A single tyrosine, the only one in the chain, sits among the aspartates, glutamates and glycines of a loop-rich surface on the bacterial granaticin polyketide synthase acyl carrier protein. This protein is our target, and the binder is a nanobody.

Target sequence: MARLTLDGLRTILVACAGEDDGVDLSGDILDITFEELGYDSLALMESASRIERELGVALADGDINEELTPRVLLDLVNGAQAEAA

Starting nanobody: QVQLQESGGGVVGPGGSLRLACAFSGRTDSILQAAWFRQTPGEERDFVAAIIWRKGRTSYGDFVEGRFTITRDNAKNTVNLQMNFLKPEDTADYYCAARARGGPRRVYTYWGQGTQVTVSS

Predicted structure:
């Protein structure tokens, strides 16, 4: 299982939610919440489901919401990968 | 609720500069992003610039080509658009907008009434 990188996360977010008029995902976004980046809970849950399928990890539904940052989400995903493997 | 009011529009010659301001009032602690859009009559709205309220990260429409700068002034609770090297093609109504906590996905829910910028030879 490959670890999820910030670039990998960007790819999944764009694929699930599309591009937008507004602040894009380029640059250092690790500590900007998904809510601040313009994602709602539905778009984020869709992205999380894709992450689960692609990386073979399980993410608790209660842990996934738009108040997370990319940093926290990457930590959750990559921690779950280590445990599941 | 959040209220937005634009100011600073006017008439300028090509190559000139203008500085637009958007004053925010009401529940400004709920603001996540602020943005500027522009529109000419009969056309779709164009994205000009956006800024993340808390962190100040910015993004610009392709036509801006480095000529405009969006900033936030914490002391005045305003968002500004400095417009340099203006061209006749920049003539439009300019609107400020905001995304707030709890709003629909990727929608600017709050809008000002617009300020006209006219670039004439």
């Amino acid at each position: 299982m490959a670890r999820l990188t910030l670039d990998g996360l960007r790819t999944i977010l764009v694929a699930c939610a599309g591009e937008d008029d507004g602040v894009d995902l380029s640059g250092d976004i690790l500590d900007i919440t998904f809510e601040e980046l313009g994602y709602d809970s539905l778009a984020l849950m869709e992205s999380a489901s894709r992450i689960e399928r692609e990386l073979g990890v399980a993410l608790a539904d209660g842990d996934i919401n738009e108040e997370l940052t990319p940093r926290v989400l990457l930590d959750l995903v990559n921690g779950a990968q280590a445990e599941a493997a | 609720q959040v209220q937005l009011q634009e100011s600073g529009g006017g008439v300028v010659g090509p190559g000139g500069s203008l500085r637009l301001a958007c004053a925010f009032s009401g529940r400004t602690d709920s603001i996540l992003q602020a943005a500027w859009f522009r529109q000419t009559p009969g056309e779709e709205r164009d994205f000009v610039a956006a800024i993340i309220w808390r962190k100040g990260r910015t993004s610009y429409g392709d036509f801006v080509e480095g000529r405009f700068t969006i900033t936030r002034d914490n002391a005045k609770n305003t968002v500004n658009l400095q417009m340099n090297f203006l061209k006749p093609e920049d003539t439009a109504d300019y609107y400020c907008a905001a995304r707030a906590r709890g709003g629909p996905r990727r929608v600017y829910t709050y809008w000002g009434q617009g300020t006209q910028v006219t670039v004439s030879s």

Every structure and outcome here is a computed prediction, untested by experiment. Numbering runs sequentially along each chain, not by an antibody scheme. Mutations are always in the binder and carry forward only when the variant becomes the current lead.

Round 1 makes R105Y and Y108W in CDR3. The starting nanobody has no reliable placement on the target, so neither old residue has contacts to describe. Under these mutations, predicted affinity moves sharply upward, and the variant becomes the current lead. Tyr105 lies against target Tyr39, Asp40 and Ala43, while Trp108 grazes target Asp21 and Gly22. Added aromatic surface may help seat the loop, but neither mutation can be credited alone.

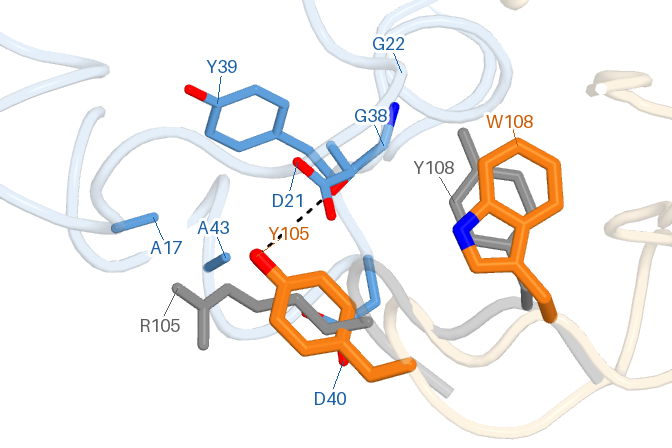
R105Y and Y108W near target Asp21, Gly22, Tyr39 and Asp40, with old side chains gray, new ones orange and target residues blue. The close-ups each come from a single predicted structure, whose polar contacts are dashed; some don't hold up in repeat predictions, and the text doesn't count them.

Round 2 pairs K55G in CDR2 with Y105M. Lys55 rests on target Asp31 and Ile32, and Tyr105 on the patch around target Tyr39. The pair is predicted to render the binder less potent than the current lead. Met105 reaches the same three residues as the tyrosine, but Gly55 holds no lasting contact. The cost could lie in a looser CDR2, the missing ring, or both.

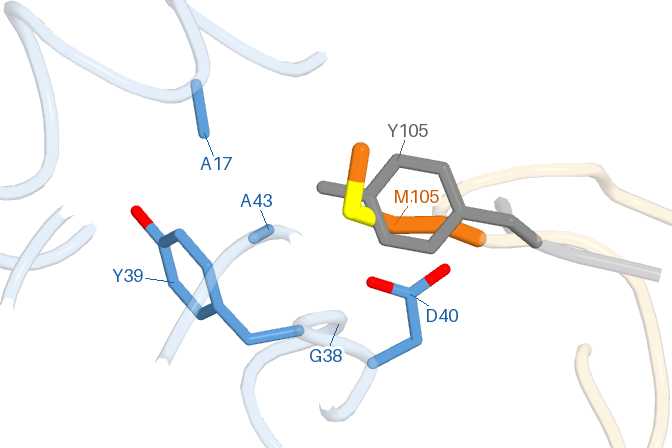
Y105M beside target Tyr39, Asp40 and Ala43.

Round 3 builds L32R, replacing a CDR1 leucine that leans on target Glu35. Toward the target, this variant is modelled as much the weaker binder, and it has no dependable pose. Arginine beside glutamate looks attractive, but the longer, charged side chain may not fit here.

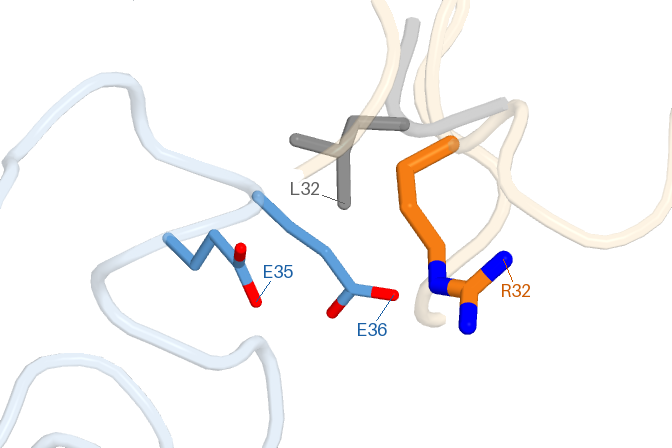
L32R overlaid on the earlier pose, next to target Glu35 and Glu36.

Round 4 combines R57H in CDR2 with A100V in CDR3. Arg57 forms a salt bridge with target Asp24, hydrogen-bonds to the target backbone at Asp24 and Ser26, and touches target Ile32; Ala100 has no regular partner. Predicted binding improves, and both mutations enter the current lead. His57 gives up the salt bridge, keeps the other contacts and adds target Ile29, while Val100 stays out of steady contact. A compact ring may suit the two isoleucines, though an indirect effect of the valine remains possible.

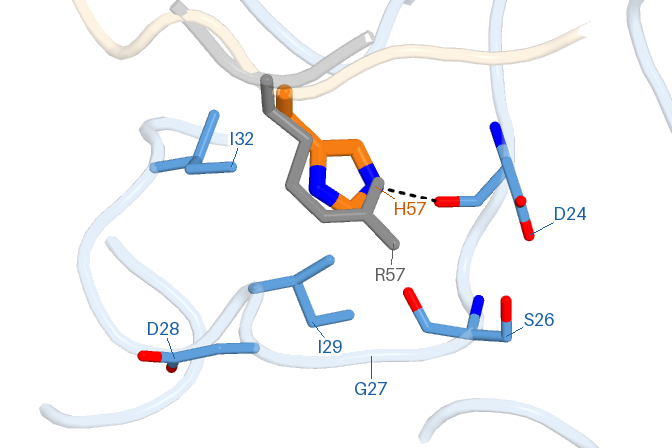
R57H among target Asp24, Ser26, Ile29 and Ile32.

Round 5 introduces R54H in CDR2 and R99E in CDR3. Arg54 pairs with target Glu36 and bonds to the backbone of target Asp31, while Arg99 pairs with target Asp20. Computed binding trails far behind that of the current lead, with no settled pose. Both salt bridges are presumably lost, and Glu99 would bring like charges together.

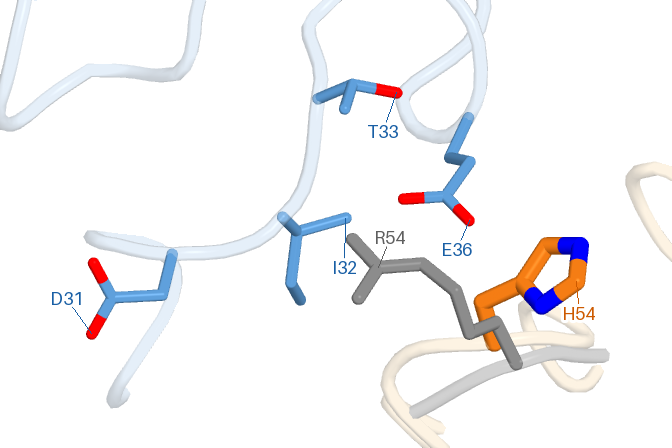
R54H superimposed on the earlier pose, with target Asp31 and Glu36.

Round 6 tries K55I with R106T. Lys55 touches target Asp31 and Ile32, and Arg106, in CDR3, lies against target Asp20 while hydrogen-bonding to the target backbone at Ala17 and Gly38. Under this pair, predicted affinity moves steeply downward, and the binder cannot be placed with confidence. Threonine is probably too short to span those backbone sites, although Ile55 may contribute.

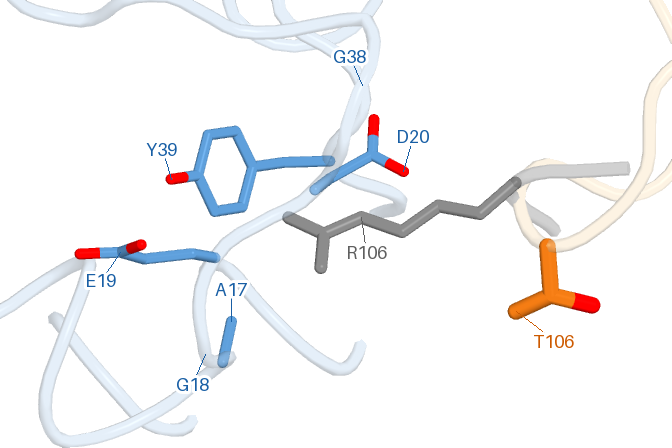
R106T laid onto the earlier pose, near target Ala17, Asp20 and Gly38.

Round 7 makes S59I and Y105D. Ser59, in CDR2, sits against target Asp24, and Tyr105 against target Tyr39 and Asp40. These mutations are expected to leave the binder far less potent than the current lead. No clear pose emerges. Asp105 could be repelled by target Asp40, and Ile59 could crowd a polar spot.

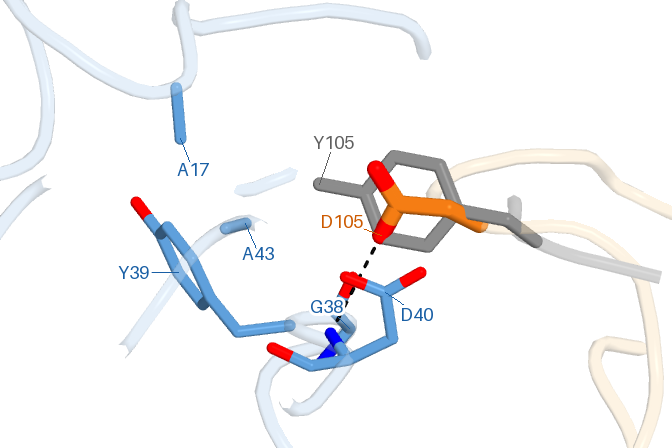
Y105D with target Tyr39, Asp40 and Ala43.

Round 8 builds L32V with R106H, changing the leucine on target Glu35 and the arginine that links target Ala17 and Gly38. The variant is predicted to be by far the weaker binder, and its placement is uncertain. Both side chains become shorter, so either may fail to reach its partners.

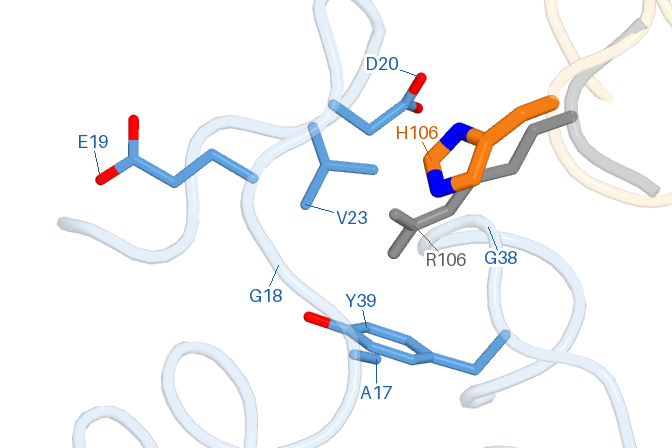
R106H overlaid on the earlier pose, beside target Ala17, Asp20 and Gly38.

Round 9 makes Y105R alone, restoring the original residue where tyrosine meets target Tyr39 and Asp40. Modelled binding is essentially unaffected, and the current lead keeps Tyr105. Arg105 touches target Asp40 and hydrogen-bonds to the target backbone at Ala17 and Gly38, which may offset the lost ring contact. The tyrosine thus appears dispensable in this background.

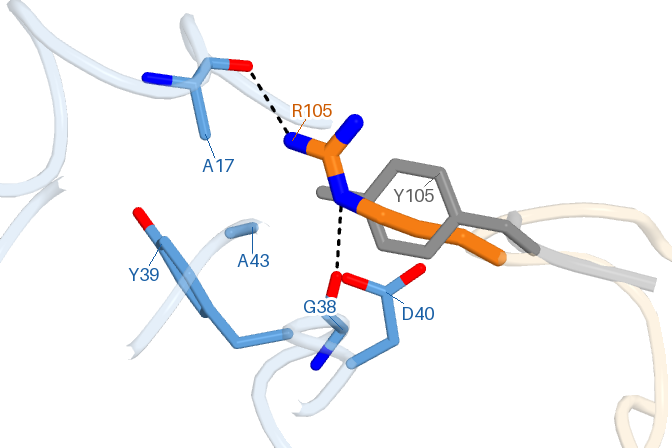
Y105R near target Ala17, Gly38, Tyr39 and Asp40.

Round 10 joins H57A to R99N. His57 bonds to the target backbone at Asp24 and Ser26 and covers target Ile29 and Ile32; Arg99 pairs with target Asp20. Predicted binding falls far short of the current lead's. Ala57 only brushes the target, and Asn99 finds no stable partner. Lost packing and a lost salt bridge are both plausible causes.

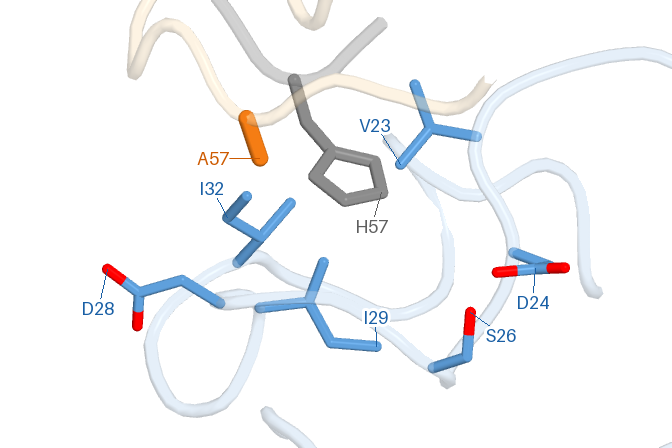
H57A among target Val23, Asp28, Ile29 and Ile32.

Round 11 makes H57L alone, replacing that same histidine with its backbone bonds and isoleucine contacts. Under H57L, predicted affinity moves upward, and this variant becomes the current lead. Leu57 nestles against target Val23, Gly27 and Ile32. Elsewhere, binder Gln33 gains packing and a backbone hydrogen bond with target Val23, and the binder's framework Phe37 meets target Asp21. Nonpolar fit here seems to be worth more than the histidine's hydrogen bonds.

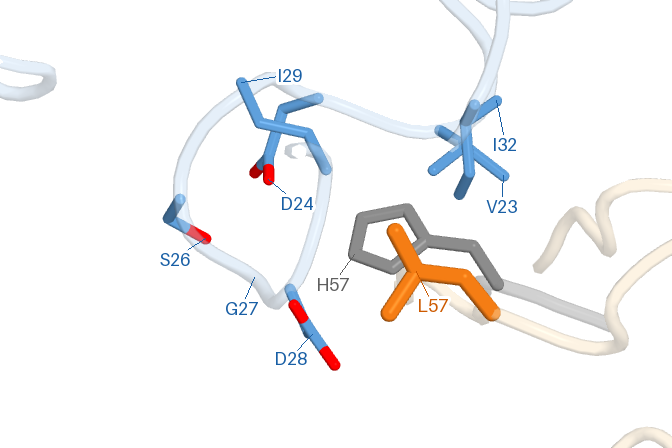
H57L with target Val23, Gly27 and Ile32.

Round 12 combines L32K and Y105S. Leu32 now contacts target Glu35 and Glu36, and Tyr105 covers target Tyr39, Asp40 and Ala43. The pair is predicted to render the binder much less potent. Lys32 touches both glutamates without forming a salt bridge, and Ser105 trades the ring's packing for a hydrogen bond to the backbone of target Gly38. Serine may be too small, and the lysine may lose water without a compensating charge pair.

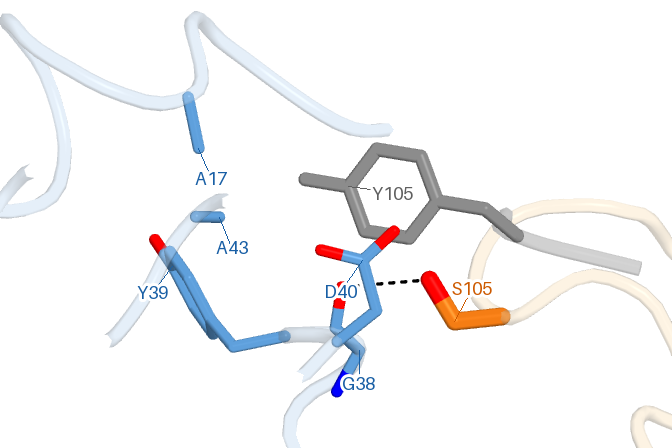
Y105S beside target Gly38, Tyr39, Asp40 and Ala43.

Round 13 builds K55Y with Y105R. Lys55 rests on target Ile32, and Tyr105 on the target's Tyr39 patch. This variant is computed to be a far weaker binder than the current lead. Tyr55 adds a hydrogen bond to target Glu36, and Arg105 forms salt bridges with target Glu35 and Glu66. However, binder Arg54 and Arg106 lose their backbone bonds to target Asp31 and Gly38, respectively. Since Y105R alone is about neutral in an earlier lead, suspicion falls on the bulky Tyr55 or on the combination.

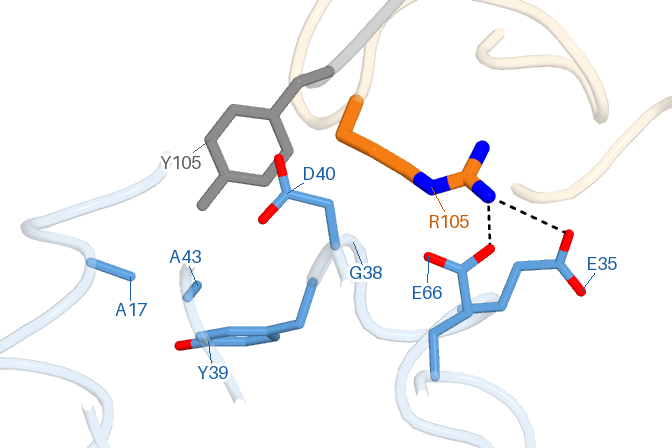
Y105R with target Glu35, Asp40 and Glu66.

Round 14 introduces S59F and R106E. Ser59 now touches target Val23 and hydrogen-bonds to target Asp24. Arg106 forms a salt bridge with target Asp20 and bonds to the target backbone at Ala17, Gly18 and Gly38. Predicted binding lags far behind that of the current lead, and no trustworthy pose remains. Glutamate cannot donate those hydrogen bonds and would face an aspartate, while phenylalanine may be too large for the serine's place.

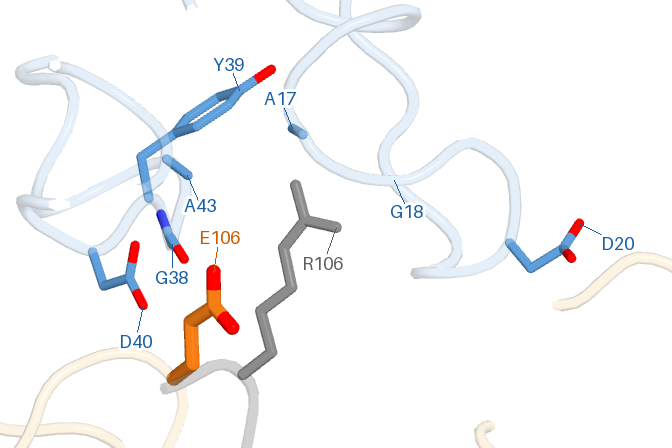
R106E near target Ala17, Gly18, Asp20 and Gly38.

Round 15 pairs K55Q with R99I, changing the lysine on target Ile32 and the arginine paired with target Asp20. With these mutations, predicted binding suffers. Gln55 keeps the isoleucine contact, whereas Ile99 has no persistent partner. The missing salt bridge is the likelier cause, though the backbone bonds made by binder Arg106 also rearrange.

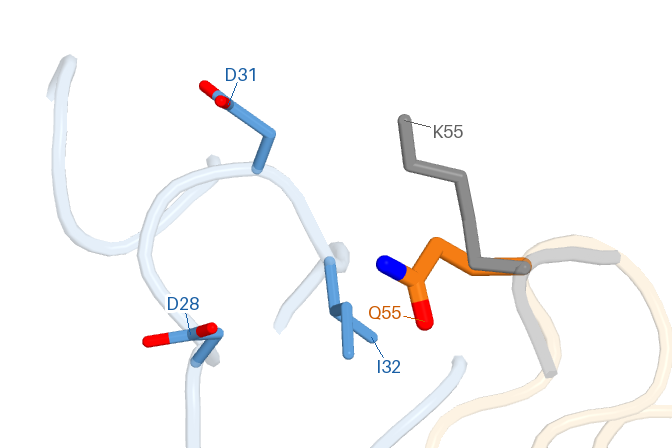
K55Q beside target Asp28, Asp31 and Ile32.

Round 16 makes L57T, where leucine lies against target Val23, Gly27 and Ile32. Under L57T, predicted affinity moves a long way downward. Thr57 retains only target Ile32, and binder Gln33 and Phe37 lose their hold on target Val23 and Asp21. A smaller, more polar side chain apparently underfills this spot and unsettles other contacts.

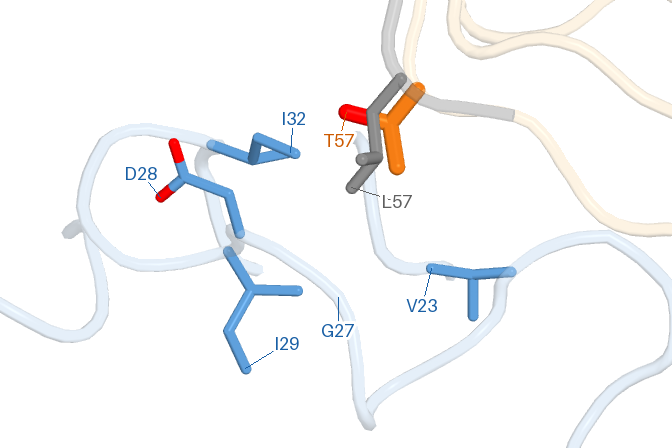
L57T among target Val23, Gly27 and Ile32.

The best design overall comes from round 11. It carries R57L, A100V, R105Y and Y108W, has a confidently modelled interface, and is predicted to bind far better than the start.

Final nanobody: QVQLQESGGGVVGPGGSLRLACAFSGRTDSILQAAWFRQTPGEERDFVAAIIWRKGLTSYGDFVEGRFTITRDNAKNTVNLQMNFLKPEDTADYYCAARVRGGPYRVWTYWGQGTQVTVSS

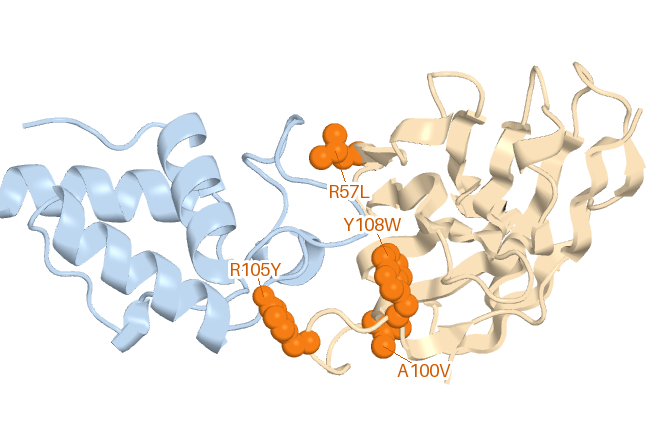
The whole final complex, with the target pale blue, the binder pale orange and side chains that differ from the start as orange spheres.

Against this target, the predictions favor well-placed arginines around a nonpolar center. Binder Arg54 pairs with target Glu36, Arg101 with target Glu35, and Arg99 and Arg106 with target Asp20, with Arg106 also tying together two stretches of target backbone. Every variant replacing Arg54, Arg99 or Arg106 fares worse, although each carries two mutations. At the center, binder Leu57 and Ile52 cover target Val23 and Ile32, and single mutations favor leucine at 57 over both histidine and threonine.

Elsewhere on the binder, the predictions favor leucine at 32, lysine at 55, a small hydrogen-bonding residue at 59 and a large one at 105, where tyrosine or, in one background, arginine serves. Binder Trp108, Phe37 and Phe47 lay aromatic surface on the target's Asp21 and Gly22 loop, and binder Gln33 bonds to the target backbone, though none of these is tested alone. The predictions argue against adding acidic side chains to this interface, cutting contact residues down to very small ones, or placing a positive charge at binder position 32 merely because glutamates are near.